# Side-chain swaps in an antibody Fv against a DUF2695 protein

The target is a DUF2695 domain-containing protein from Intrasporangiaceae: MSNVVHILTRRPLDERLGTSVRPGECLVCFLRRMVGAQACLGSFTWAEHYRLSRAPRAVALERRLRAEGATCDCEVPGRVWRLNGSLLVRDPASGALVEPDEPPRCSASRPTSTKPCDNWGLVRDLAL

The starting antibody Fv: VH: QVQLVQSGAEVKKPGSSVKVSCKASGGTLSYMLISWVRQAPGQGLEWMGGINPELGFINYAQKFQGRVTITADESTSTAYMELSSLRSEDTAVYYCARARVWSYASYRSFNVWGQGTLVTVSS VL: AIRMTQSPSSVSASVGDRVTITCRASQGVSRFLAWYQQKPGRAPKLLISTTSILQSGVPSRFSGGGSGRGFTLTISSLQLEDFATYYCQQSYGGEYTFGQGTKVEIK

Modelled complex:
């Protein structure tokens, strides 16, 4: 317990907690940041928070995420979108391409958009 | 190549405290979940708690609530675990481990572990 | 906290055998289940994350499956280096709990 956003007052409990959508931050970068070390809520609470903050008219967001196979916020970065291959780095021990230790900087999204920034590719479009 | 290097073995008396350090070498603690996992001799793995320094989020296993304190210093890339009111049952190897909180492939799974720190509690 | 129960507690097997280890959660954990291998005196090694994602450098004879509450780790053809203790771990809840372990021993 401790990292609670107070819905009625809507005061940031602590700006360092990072619960607000940052200027220009895309949906996927926001979700990745919010579903970090905390427990999975089993819902689309953070996606809905993003929608209300940045794209209130995108009322079908949750339905679209479910159609791509996600059941909660925690699954969206990875199941629906994955990092573009150009941003991967080579693991010197194995030689394999892996995600970098530091998340790439969000390349920004347009206002009112629920599309990811250029860092992310839709999983169903990726060749395996 | 990222390594987690822990402080050395300790022998403690019952009722005292121990503080174990875990330093990231060749990498950073930023954007990571840093957890402490212990293993008593001949026993299984036991998650004690973890910290996400960027979000300031800390969570402890209920069993250790009130006795364990986990902190991190991002400027030195070092995490700490302090266990108080030690008992003989706390004799164990204590591991730190990290997971990327943003990477799906290793999401919340501990892909880097420290070498372990033996803490022996005896009178 | 979400309890994780592994079965069997131990298995005796020969090189070449197929070994399956089961892990059951006390509540649904989606796909947030990892498998670790541990040899005596060593830190655990992550084998599989997110139910079925094989980690870099882990042999393809290891595979994972399941969802929700029931999960499996399968070693399709056991090798000498696979004799170890295996742990599952959920990362869905607020406490990232481990199963009690399964020791794979040479027959």
């Amino acid at each position: 317990m401790s990292n609670v956003v107070h819905i009625l007052t809507r005061r940031p409990l602590d700006e360092r907690l990072g619960t607000s959508v940052r200027p220009g931050e895309c949906l996927v970068c926001f979700l990745r940041r919010m579903v970090g070390a905390q427990a999975c809520l089993g819902s689309f609470t953070w996606a809905e928070h993003y929608r209300l903050s940045r794209a209130p008219r995108a009322v079908a967001l949750e339905r679209r995420l479910r159609a791509e196979g996600a059941t909660c916020d925690c699954e969206v970065p990875g199941r629906v979108w994955r990092l573009n291959g150009s941003l991967l780095v080579r693991d010197p021990a194995s030689g394999a391409l892996v995600e970098p230790d530091e998340p790439p900087r969000c390349s920004a999204s347009r206002p009112t958009s629920t599309k990811p920034c250029d860092n992310w590719g839709l999983v169903r479009d990726l060749a395996l | 190549q990222v390594q987690l290097v822990q402080s050395g073995a300790e022998v403690k008396k019952p009722g005292s405290s121990v503080k174990v350090s875990c330093k990231a070498s060749g990498g950073t603690l930023s954007y990571m979940l840093i957890s402490w996992v212990r293993q008593a001799p001949g026993q299984g793995l036991e998650w004690m708690g973890g910290i996400n320094p960027e979000l300031g989020f800390i969570n402890y296993a209920q069993k250790f609530q009130g006795r364990v304190t986990i902190t991190a210093d991002e400027s030195t890339s070092t995490a700490y675990m302090e266990l108080s009111s030690l008992r003989s049952e706390d004799t164990a190897v204590y591991y730190c481990a990290r997971a990327r909180v943003w990477s799906y492939a290793s999401y919340r799974s501990f892909n880097v572990w420290g070498q372990g720190t033996l803490v022996t509690v005896s009178s | 906290a979400i309890r994780m129960t592994q079965s069997p507690s131990s298995v005796s097997a020969s090189v070449g055998d197929r070994v399956t280890i089961t892990c059951r959660a006390s509540q649904g954990v989606s796909r947030f289940l990892a498998w670790y291998q541990q040899k005596p005196g060593r830190a655990p090694k992550l084998l599989i994350s997110t139910t079925s994602i094989l980690q870099s450098g882990v042999p393809s004879r290891f595979s994972g499956g399941g969802s929700g509450r029931g999960f499996t780790l399968t070693i399709s053809s056991l090798q000498l280096e696979d004799f170890a203790t295996y742990y599952c771990q959920q990362s869905y809840g607020g406490e990232y709990t481990f199963g009690q372990g399964t020791k794979v021993e040479i027959k």

Binder residues are prefixed H: (heavy) or L: (light), target residues have no prefix, and numbering is sequential along each chain. The site includes a helix and loop from Arg32 to Cys40, a stretch from Cys74 to Leu83, and an acidic, proline-rich loop from Glu99 to Pro103. All structures and outcomes here come from prediction, not measurement.

## Round 1: L:Arg31→Asn

Relative to the start, this CDR-L1 swap is predicted to stabilize the complex. The arginine sits near the like charge of Arg79, which the neutral asparagine only brushes, so the gain probably reflects reduced repulsion. H:Tyr104 also gains packing and a hydrogen bond with Arg82. The swap is kept.

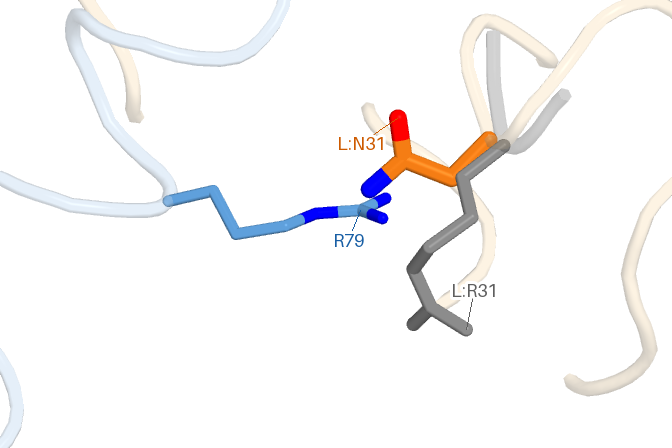
L:Arg31→Asn beside Arg79, with the old side chain gray, the new one orange and the target blue. In every panel, a dashed line is a polar contact in that particular model; some don't hold up in repeat predictions, and the text doesn't count them.

## Round 2: H:Tyr104→Ser and L:Gly93→Thr

Predicted binding is reduced. In CDR-H3, serine gives up the tyrosine's contacts with Gly78 and Arg82. It adds a hydrogen bond to Glu99, but H:Ser103 loses one. In CDR-L3, threonine gains a bond to the Cys40 backbone. Losing the ring is a plausible cause, though neither swap is tested alone. Both are dropped.

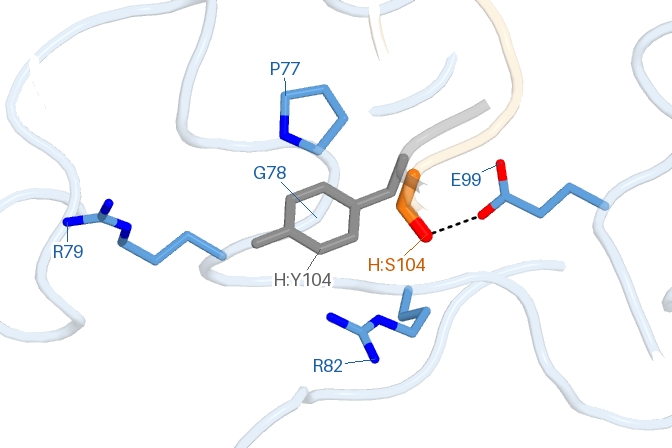
H:Tyr104→Ser with Gly78, Arg82 and Glu99.

## Round 3: H:Val101→Asn and L:Asn31→Arg

Predicted binding is essentially unchanged. In CDR-H3, asparagine loses the valine's packing on Gly36 and Ala37, while the restored arginine again faces Arg79. H:Tyr104 loses its hydrogen bonds, but gains elsewhere, including a salt bridge from H:Glu54 to Arg32, may compensate. Neither swap is kept.

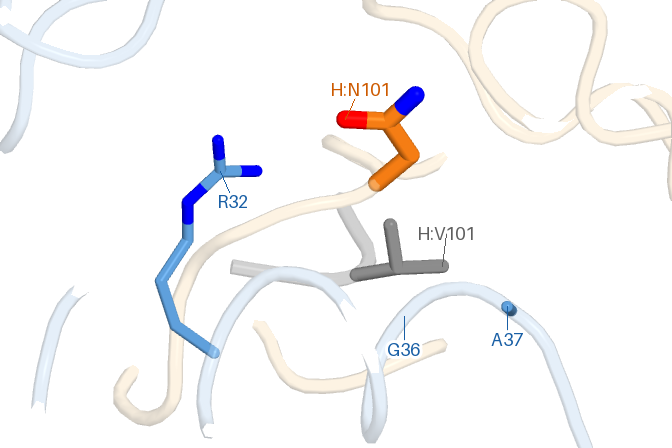
H:Val101→Asn with Arg32, Gly36 and Ala37.

## Round 4: H:Trp102→Phe and H:Tyr107→Pro

Together, these CDR-H3 swaps are predicted to destabilize the complex. Tryptophan spans Arg32, Leu83 and the acidic loop, whereas phenylalanine packs only on Arg32. Proline loses the tyrosine's hydrogen bond to the Val35 backbone, and the pose shifts. Either loss could be responsible, and both swaps are discarded.

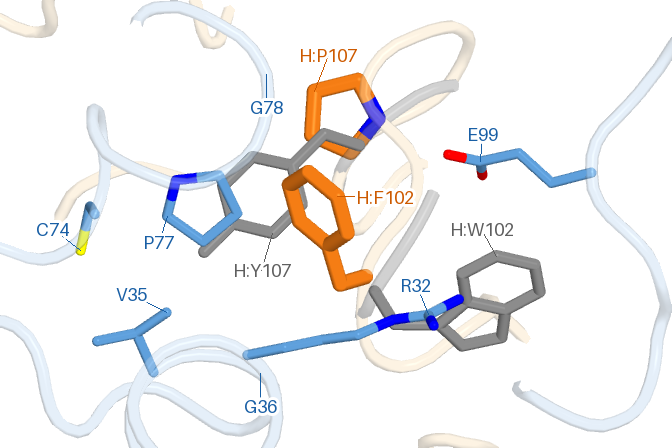
H:Trp102→Phe and H:Tyr107→Pro with Arg32, Val35, Pro77 and Glu99.

## Round 5: H:Tyr107→Lys

Predicted binding is sharply reduced, and the swap is rejected. The tyrosine bonds to the Val35 backbone, but with lysine the complex cannot be placed reliably, leaving no contacts to compare. A flexible, charged chain may be a poor substitute for the ring here.

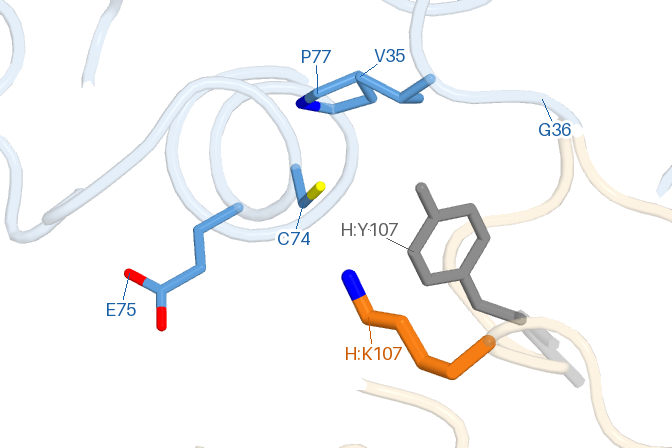
H:Tyr107→Lys with Val35, Cys74 and Pro77.

## Round 6: H:Leu33→Glu

This CDR-H1 swap leaves predicted binding about the same. Neither side chain touches the target consistently, although the pose moves and H:Tyr104 loses its bond to Arg82. Leucine stays.

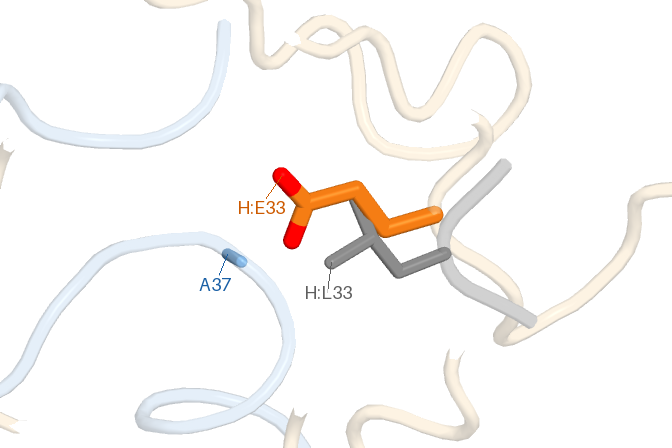
H:Leu33→Glu near Ala37.

## Round 7: H:Arg108→Met

Predicted binding is again unchanged. This CDR-H3 arginine hydrogen-bonds to the backbone of Val35 and Gln38, which methionine's side chain cannot do. The binder repositions, gaining packing on Asp101 and Glu75 and a salt bridge from H:Arg98 to Asp101, which may offset the loss. Arginine is retained.

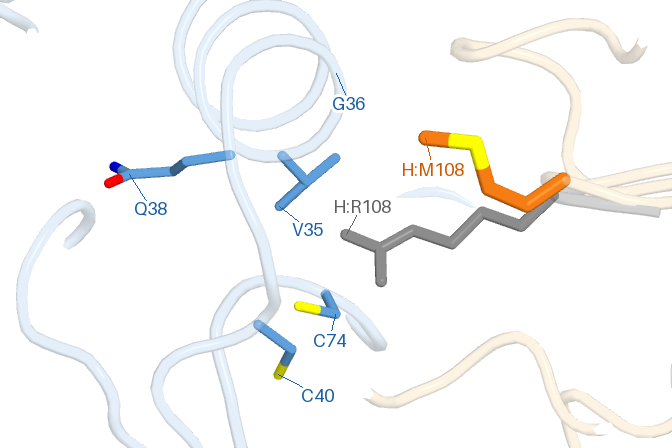
H:Arg108→Met with Val35, Gly36 and Gln38.

## Round 8: H:Leu33→Thr

Threonine is predicted to destabilize the complex and is not kept. The leucine has no persistent target contact and the variant has no reliable pose, so contacts cannot explain the result. Since glutamate is tolerated, polarity alone is an unlikely cause.

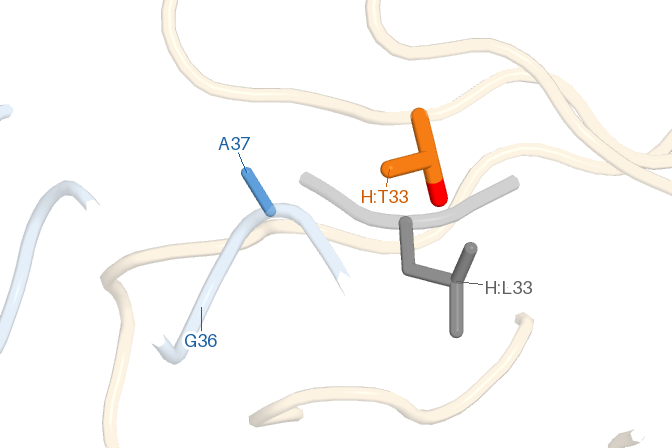
H:Leu33→Thr near Gly36 and Ala37.

## Round 9: H:Leu55→Val and H:Ala105→Ser

Predicted binding is improved. In CDR-H2, leucine only skims Leu17, Arg33 and Met34, while the shorter valine packs on Arg33. In CDR-H3, serine keeps the alanine's backbone hydrogen bond to Glu99 and adds another, as suits a hydroxyl beside a carboxylate. H:Glu54 also gains a salt bridge to Arg32 and packing on Arg33. The credit cannot be divided, and both swaps join the best design so far.

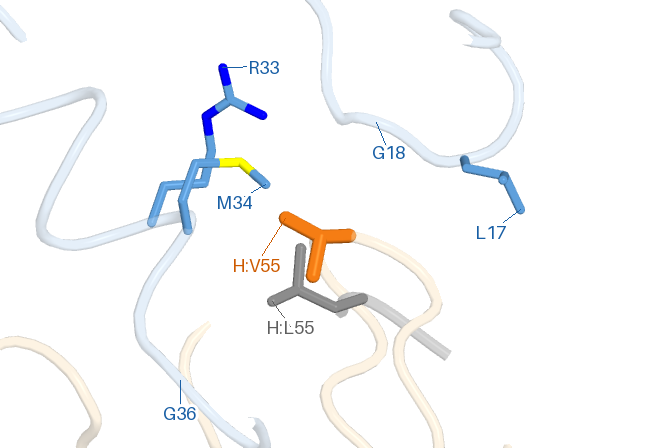
H:Leu55→Val with Leu17, Arg33 and Met34.

## Round 10: H:Tyr31→Ile and H:Glu54→Gln

This pair is predicted to destabilize the complex strongly. In CDR-H1, isoleucine keeps the tyrosine's contact with Pro103 but not with Glu102. In CDR-H2, uncharged glutamine forfeits salt bridges to Arg22 and Arg32, and H:Val55 slips off Arg33. The lost charge pairing probably matters, although it is not isolated. Both swaps are dropped.

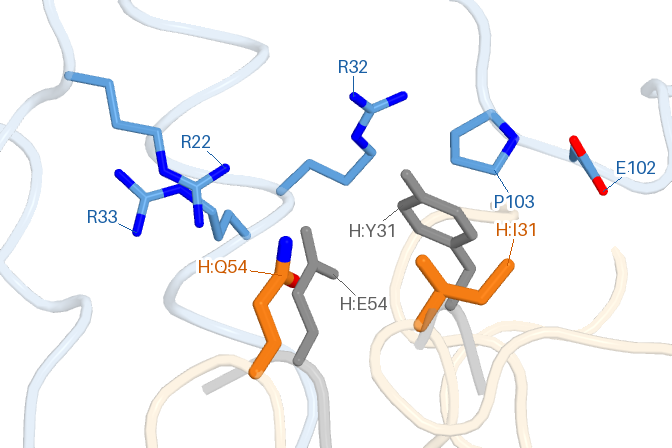
H:Tyr31→Ile and H:Glu54→Gln with Arg22, Arg32, Glu102 and Pro103.

## Round 11: H:Tyr31→Arg

With arginine here, predicted binding is reduced. Like isoleucine, it packs only on Pro103, and despite its charge it forms no salt bridge with Glu102. H:Glu54 also loses its bridge to Arg32. A flat ring seems to suit this surface better, and tyrosine stays.

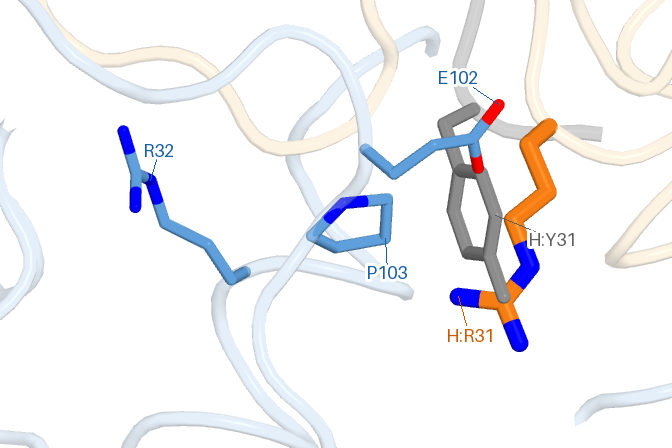
H:Tyr31→Arg with Arg32, Glu102 and Pro103.

## Round 12: H:Trp102→Tyr

There is little change in predicted binding. Tyrosine keeps the packing on Arg32, Leu83, Glu99 and Pro103. It covers less of the acidic loop, and H:Ser105 loses its backbone bond to Glu99, but a new hydrogen bond to the Pro100 backbone may make up the difference. Tryptophan remains.

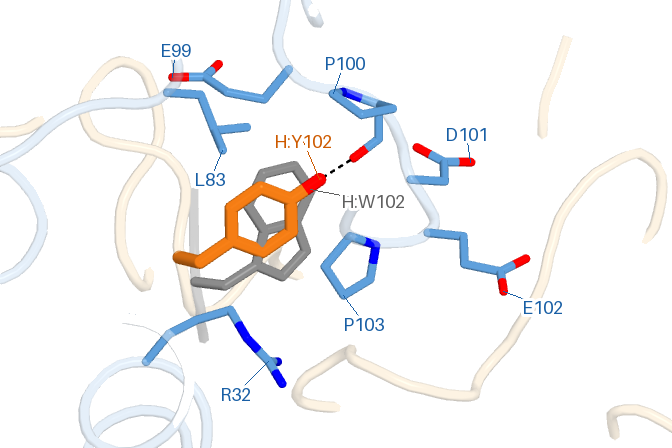
H:Trp102→Tyr with Arg32, Leu83 and the loop from Glu99 to Pro103.

## Round 13: H:Arg100→Gly

Predicted binding is greatly reduced, so arginine stays. Glycine removes this CDR-H3 residue's salt bridge to Asp101. H:Ser105 loses both bonds to Glu99, and H:Glu54 its bridge to Arg32, although H:Trp102 gains a backbone bond to Arg32. The spread of losses suggests that glycine loosens the loop as well as removing a charge.

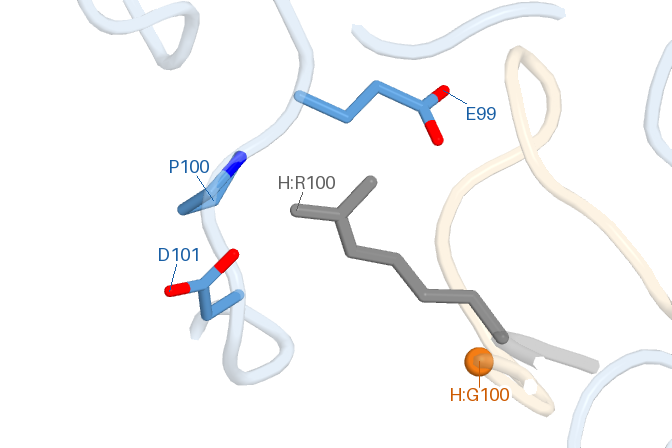
H:Arg100→Gly with Glu99, Pro100 and Asp101.

## Round 14: H:Asn52→Phe

This CDR-H2 swap is predicted to stabilize the complex and is kept. Asparagine packs only on Ala37, while the larger ring also reaches Arg33, probably burying more surface. The pose shifts, bringing backbone hydrogen bonds from framework residue H:Val2 to Asp101 and from H:Thr28 to Glu102. These may contribute, even as H:Tyr31 leaves Glu102 and H:Tyr104 loses its bond to Arg82.

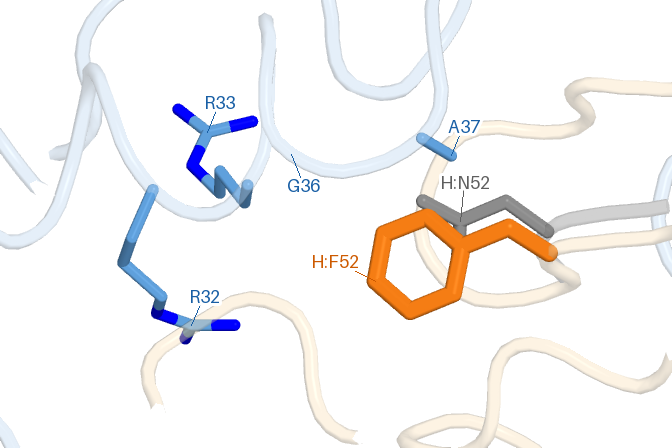
H:Asn52→Phe with Arg33 and Ala37.

## The resulting design

The best design overall carries L:Arg31→Asn, H:Leu55→Val, H:Ala105→Ser and H:Asn52→Phe. Its modelled interface is confident, and predicted binding is greatly improved over the start.

Final sequence: VH: QVQLVQSGAEVKKPGSSVKVSCKASGGTLSYMLISWVRQAPGQGLEWMGGIFPEVGFINYAQKFQGRVTITADESTSTAYMELSSLRSEDTAVYYCARARVWSYSSYRSFNVWGQGTLVTVSS VL: AIRMTQSPSSVSASVGDRVTITCRASQGVSNFLAWYQQKPGRAPKLLISTTSILQSGVPSRFSGGGSGRGFTLTISSLQLEDFATYYCQQSYGGEYTFGQGTKVEIK

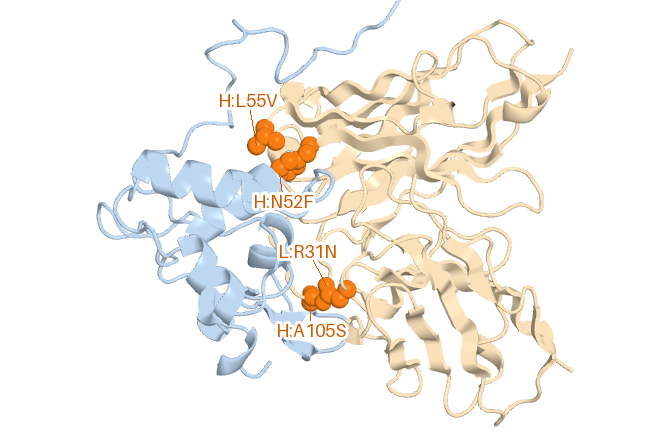
The final complex, with the target pale blue, the binder pale orange and the changed side chains as orange spheres.

## What this target wants

At the acidic loop, the predictions favor H:Arg100 beside Asp101, tryptophan or tyrosine at H:102, and H:Tyr31 against Pro103. Serines at H:103 and H:105 supply hydrogen bonds to Glu99.

On the basic patch, they favor H:Glu54 paired with Arg22 and Arg32, and nonpolar packing on Arg33 from H:Phe52 and H:Val55. Around Gly78 they favor tyrosines at H:104 and H:107, and near Arg79 a neutral residue at L:31. The evidence for H:54, H:55, H:104 and H:105 comes from paired swaps and is less certain.

The predictions argue most strongly against glycine at H:100, lysine at H:107, and losing H:Tyr31 and H:Glu54 together. Arginine at H:31 and threonine at H:33 are also disfavored.